The target is 3-dehydroquinate dehydratase.

Target sequence: MARVFVLNGVNLGALGTRRPEVYGTLTLGDIERRLRERFPKVGFEFRQTDYEGEMVGFVHEARESDGIVINPGAWTHYSYALHDALEAVEGVPKVEVHLSNVHAREPWRRHSVISPAVEAVVAGMGPYGYEVAVGYVLGRSEARRGDPPEVNP

Starting minibinder: MEIPFDVDDMKEPNDEISFDLSDDEVAAMLRDDATNAVLTVRDLPNGAFAIRPDPKEKKLKIRRMAPDEDPADIIELDDDDN

Modelled complex:
């Protein structure tokens, strides 16, 4: 059974209620429910924190996993601590997710210090970027084994 | 449930796969005005993939972009030229 960490950083606990015209109406709970529904054979570890040090800890915990899907929130733009934590985890597919594909008001919102520490980035699509990101990390694991795709029961 | 996908199997420009969307997912995408997105894979040559919702077919489509396509034309990203 594949084990995937889905990590959501600062302020993402307010997803679905904060500025839904920018971030959409789905909550993290909605995203978790949809991911479990779509990938019922995956062992998901869903974590959200507003504390940078706690997120670093989650990243290190995920070194034994089969994939990391991370939406860092505002840490995207300035957290070198998170960058270094992600970089230190080797052999695990890592995907950064961003909800919005609209223009940021401030130029610094367009830059990611996290993206060099991950292998792929999904930008746009709101919450559905998570499903693509999970599909990507699972495909990496199954491709290395050469197994045919599993059929949903 | 959609099968996990491997971008290494999408070798040719315009190779495409799709994920099924539920009625609830379609409704949420329309309500949220969901638009195109890009998956970028760093170590894959020309490794950009256009992600497109198709509410009519109830699909989310992922297509390997051609080398002459610009990811900025799919979504607005921070880039060198504005």
């Amino acid at each position: 059974m594949a084990r995937v960490f889905v990590l959501n950083g600062v302020n993402l606990g307010a997803l679905g209620t904060r500025r839904p015209e920018v971030y959409g109406t789905l909550t993290l709970g909605d995203i978790e429910r949809r991911l479990r529904e779509r990938f019922p054979k995956v062992g998901f570890e869903f974590r959200q924190t507003d504390y940078e040090g706690e997120m670093v800890g989650f990243v290190h915990e995920a070194r034994e996993s089969d994939g990391i899907v991370i939406n860092p929130g505002a840490w995207t733009h300035y957290s070198y601590a998170l960058h270094d934590a992600l970089e230190a985890v080797e052999g695990v597919p890592k995907v950064e997710v961003h909800l919005s594909n609209v223009h940021a008001r401030e130029p610094w919102r367009r830059h990611s210090v996290i993206s060099p520490a991950v292998e792929a980035v999904v930008a746009g699509m709101g919450p559905y970027g998570y499903e693509v990101a999970v599909g990507y990390v699972l495909g990496r694991s199954e491709a290395r084994r050469g197994d045919p795709p599993e059929v949903n029961p | 449930m959609e099968i996990p996908f491997d971008v290494d199997d999408m070798k040719e420009p315009n190779d495409e796969i799709s994920f099924d969307l539920s009625d609830d997912e379609v409704a949420a995408m329309l309500r949220d005005d969901a638009t195109n997105a890009v998956l970028t894979v760093r170590d894959l040559p020309n490794g950009a993939f256009a992600i497109r919702p198709d509410p009519k077919e109830k699909k989310l489509k992922i297509r390997r972009m051609a080398p002459d396509e610009d990811p900025a034309d799919i979504i607005e990203l921070d880039d060198d030229d504005n």

All structures and effects on binding described here are computed predictions, not measurements.

Round 1 makes two changes to the binder, F5D and D20Y. Loop residue F5 lies against target V132, G135 and Y136, while strand residue D20 hydrogen-bonds through its backbone to target R38. The pair is predicted to weaken binding greatly, and no reliable complex emerges. A charge on F5's hydrophobic patch is a plausible cause, though D20Y may contribute.

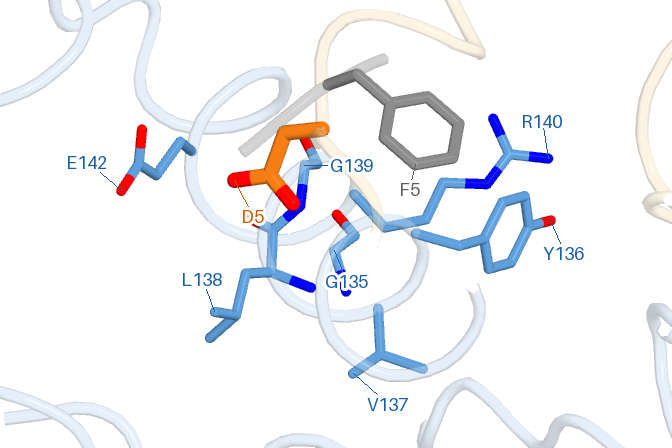
F5D overlaid on the earlier pose near target G135 and Y136, with the old side chain gray, the new one orange and target residues blue. The close-ups each come from a single predicted structure, whose polar contacts are dashed; the text counts only contacts that most of the models share.

Round 2 combines F5L, on that same patch, with R42H, at a loop residue whose backbone pairs with target E119. This variant is predicted to bind worse than the starting design, which remains the current lead. L5 keeps target G135 and Y136 but loses V132, while H42 retains the backbone bond and adds contacts with target S115 and V118. Losing the aromatic ring's reach may outweigh those additions.

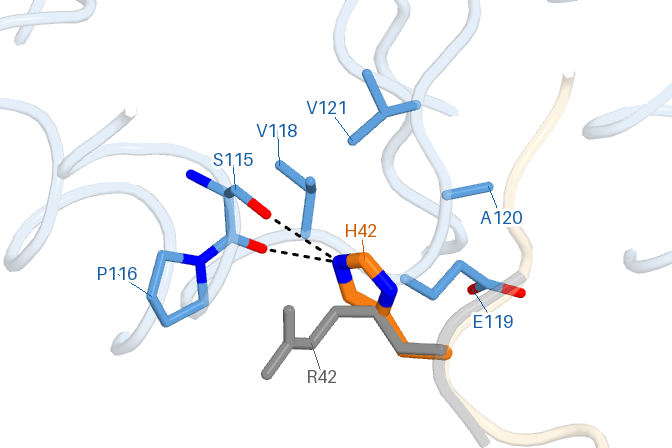
R42H beside target S115, V118 and E119.

Round 3 tries the loop changes F5V, V7L and N36L. Binder F5 and V7 both rest on target Y136, and N36 grazes target M125. Together they are predicted to weaken binding sharply. There is no dependable pose to inspect, but valine may be too short to cover F5's patch.

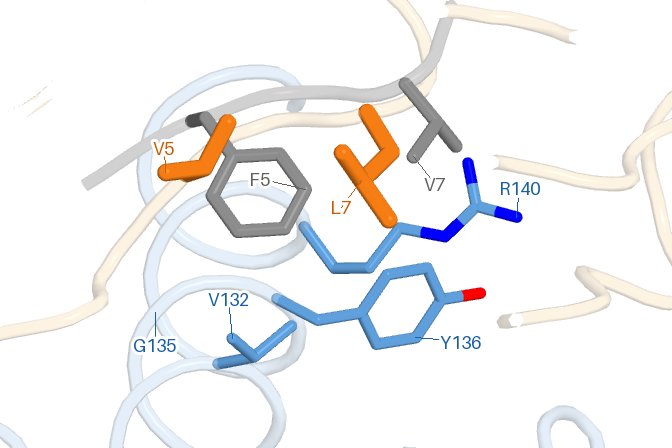
F5V and V7L overlaid on the earlier pose near target V132, G135 and Y136.

Round 4 introduces M1R, A28V and R42L. Binder M1 has no stable contact, helix residue A28 skims target Y128, and R42 pairs with the backbone of target E119. The design is predicted to bind much worse, and its placement is uncertain. Valine's poor fit to helices could matter, but the old contacts identify no single cause.

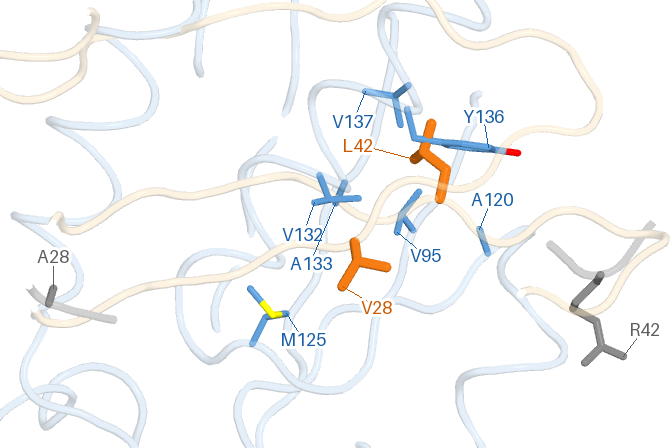
R42L and A28V overlaid on the earlier pose, with target A120, M125, V132 and Y136.

Round 5 tests T35V, I75L and E76S. Loop residue T35 brushes target M125; in the binder's second helix, I75 touches target N101 and E76 hydrogen-bonds to target H103. Predicted binding is about the same. V35 stays marginal, L75 moves onto target A123, and S76 loses contact, suggesting that the H103 bond is dispensable.

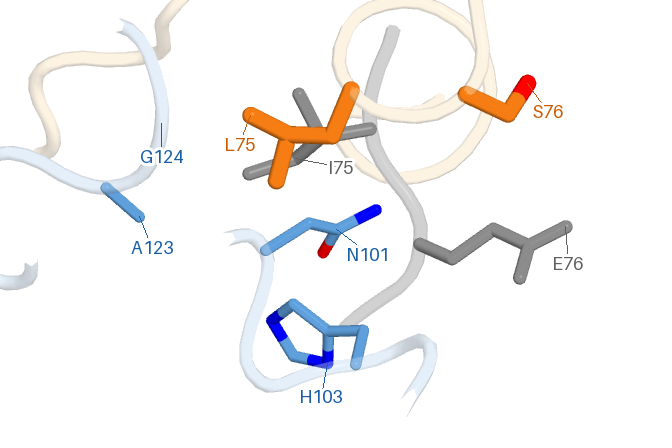
I75L and E76S with target N101, H103 and A123.

Round 6 pairs A37E with L77M. A37, on the binder's second strand, sits against target G124 and M125, whereas loop residue L77 has no lasting partner. The changes are predicted to weaken binding severely, leaving no trustworthy pose. A long, charged glutamate probably fits poorly where alanine approaches the target so closely.

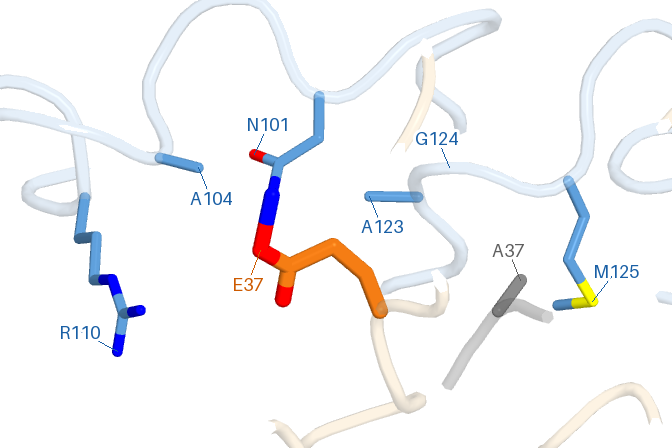
A37E with target A123, G124 and M125.

Round 7 makes D6Y and F19E. Loop residue D6 forms a salt bridge with target R140, and strand residue F19 contacts target V132. The variant is predicted to bind about as well as the current lead. Y6 meets target G139 and hydrogen-bonds to target E142, E19 disengages, and binder A28 and D32 gain bonds to target Y128. Gains and losses may cancel.

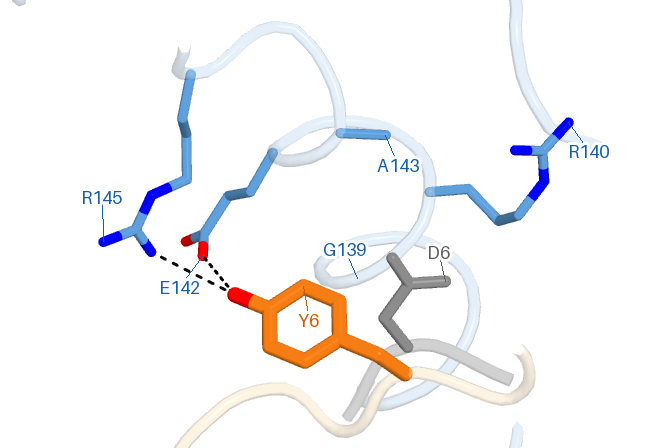
D6Y near target G139, R140 and E142.

Round 8 applies D20W and I75N, at residues contacting target R38 and N101 respectively. Predicted binding is essentially unchanged. Both contacts survive, at position 20 presumably because a backbone hydrogen bond needs no particular side chain.

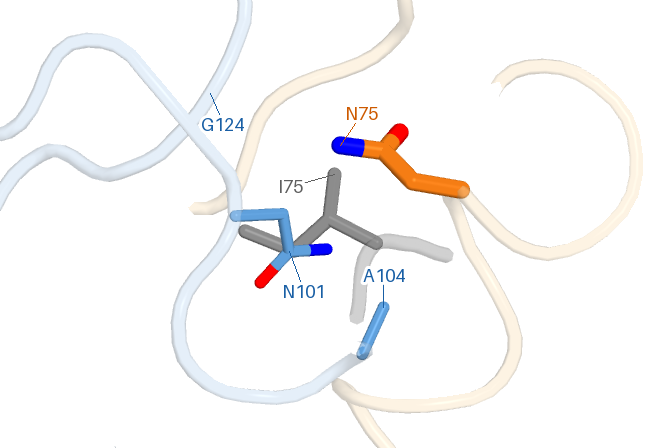
I75N near target N101, with the old binder overlaid on the new pose.

Round 9 combines F5Q, E25D and L39S. Binder F5 covers its hydrophobic patch, helix residue E25 makes a salt bridge with target R38 and touches target R34 and Y128, and strand residue L39 rests on target V122. The result is predicted to bind far worse, with no credible placement. Two nonpolar contacts turn polar and the acid gets shorter, so any of the three could be responsible.

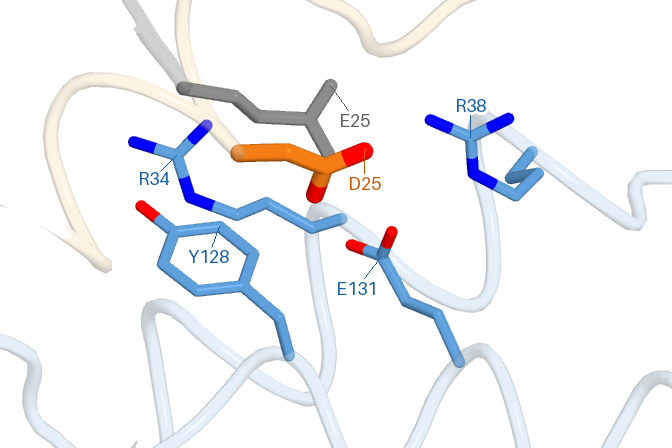
E25D overlaid on the earlier pose near target R34, R38, Y128 and E131.

Round 10 tries M1G, T35V and R42P, replacing the binder's free first residue, a light contact with target M125, and the backbone partner of target E119. These changes are predicted to weaken binding. The binder shifts and its G1 and I3 reach target R38, but P42 loses the backbone bond. Proline lacks an amide hydrogen and constrains the chain, making it the likeliest cause.

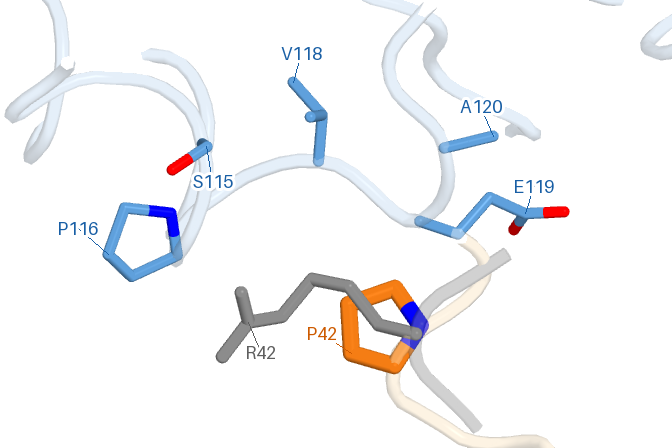
R42P beside target V118, E119 and A120.

Round 11 introduces N14G, T40I and I75P. Binder N14 has no steady partner, T40 pairs backbones with target V121, and I75 touches target N101. Predicted binding hardly moves. Although the pose shifts and P75 only grazes target R110, I40 preserves the strand pairing, which may matter more.

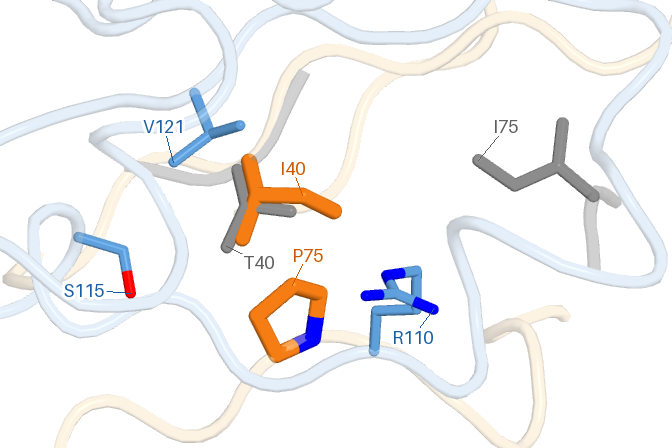
I75P and T40I with target R110 and V121, the old binder overlaid on the new pose.

Round 12 tests P4K, T35W and L39F. Loop residue P4 lies on target L138 and E142, T35 skims target M125, and L39 contacts target V122. The design is predicted to bind much like the current lead. K4 adds a salt bridge to target E142, F39 extends to target A120 and Y136, and W35 makes no stable contact. Binder M1 and I3 also reach target R38, but contacts lost by binder D20, E25 and P53 may offset these gains.

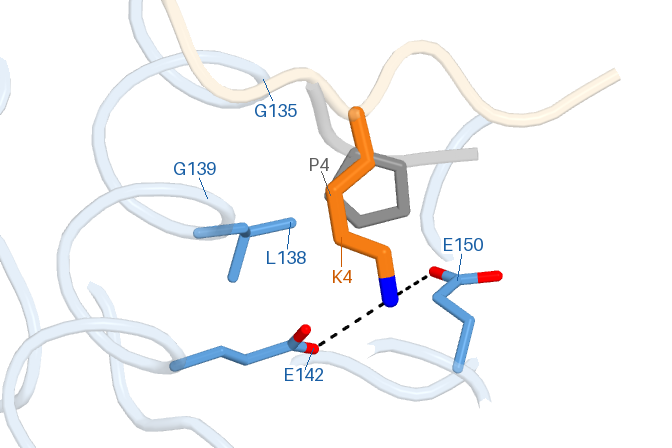
P4K near target L138 and E142.

Round 13 makes M1G and P4T, at the binder's unengaged first residue and the proline against target L138 and E142. The pair is predicted to strengthen binding, and this variant becomes the current lead. T4 keeps target L138, binder G1 and I3 engage target R38, and binder A28 and D32 hydrogen-bond to target Y128. A more flexible terminus may settle more easily, but similar contacts arise in earlier rounds without benefit, so they do not fully explain the gain.

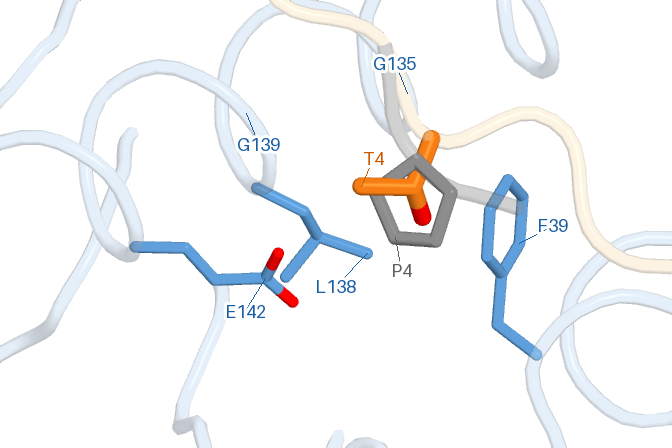
P4T with target F39, L138 and E142.

Round 14 adds D8Y, A37G and E76S. In the current lead, loop residue D8 forms a salt bridge with target R140, A37 sits on target G124 and M125, and E76 just brushes target N101. The variant is predicted to bind better, and all three changes are kept. Y8 lies against target R140, G37 makes only light contact, S76 is free, and binder L39 now reaches target Y136. Aromatic rings pack well on arginine, and glycine may let the strand settle, but neither effect is isolated.

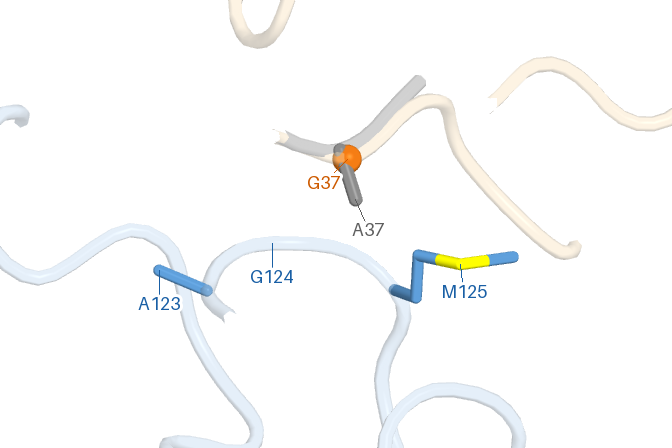
A37G beside target A123, G124 and M125.

Round 15 pairs V38E with I75L. Binder V38 bonds backbone to backbone with target A123, while I75 touches target N101 and A123. The changes are predicted to weaken binding greatly, and no reliable pose remains. Since I75L is tolerated in round 5, suspicion falls on V38E, which puts a charged, poorer strand former in the paired segment.

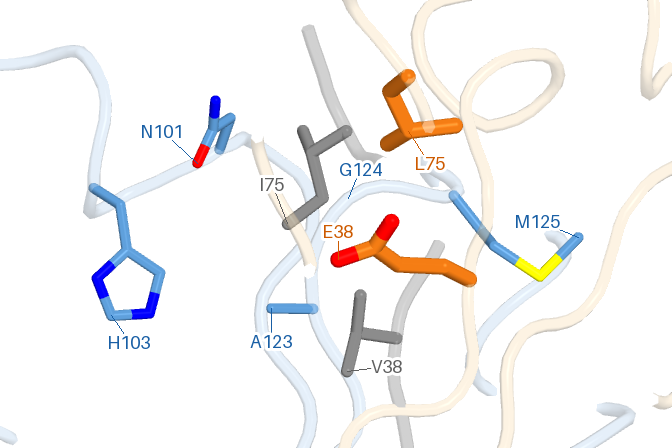
V38E and I75L overlaid on the earlier pose near target N101 and A123.

Round 16 tries V38S and L39Y, where V38 pairs with target A123 and L39 lies against target V122 and Y136. This design is predicted to bind far worse than the current lead and cannot be placed with confidence. Serine may loosen the strand. Phenylalanine is tolerated at 39 in round 12, so any penalty from tyrosine may reflect its hydroxyl more than its ring.

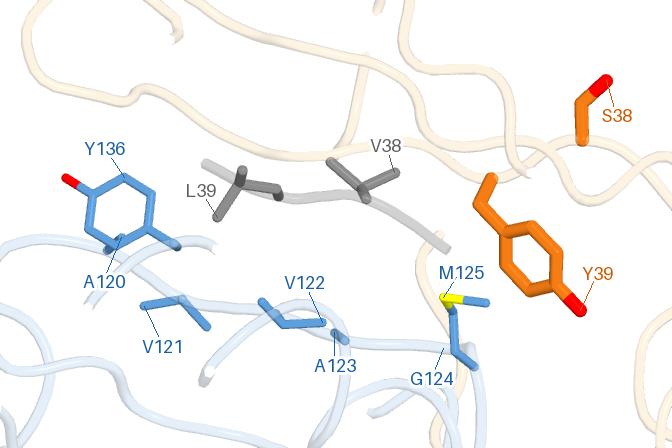
L39Y and V38S overlaid on the earlier pose near target V122, A123 and Y136.

The best design comes from round 14. It carries M1G, P4T, D8Y, A37G and E76S, and is predicted to bind far better than the start.

Final sequence: GEITFDVYDMKEPNDEISFDLSDDEVAAMLRDDATNGVLTVRDLPNGAFAIRPDPKEKKLKIRRMAPDEDPADIISLDDDDN

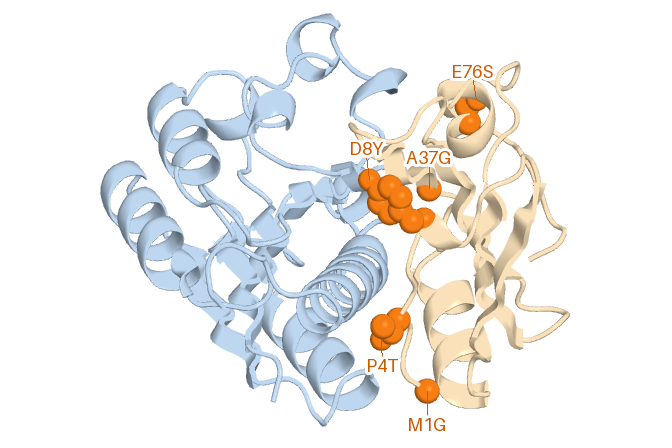
The final complex, with the target pale blue, the binder pale orange and side chains that differ from the start as orange spheres.

The predictions favor a binder whose residues 38, 40 and 42 pair backbones with target A123, V121 and E119, flanked by hydrophobic packing on target V122, M125, V132 and Y136. On the binder, they favor phenylalanine at 5, a small residue at 37, strand-forming valine at 38 and a nonpolar side chain at 39. Glycine at 1 with threonine at 4 is favored as a pair, and tyrosine at 8, against target R140, alongside glycine at 37 and serine at 76. Binder positions 35, 75 and 76 appear permissive. With the caution that every change comes in a combination, the predictions argue against smaller or polar residues at 5, acids at 37 or 38, hydroxyl-bearing residues at 38 or 39, and proline at 42.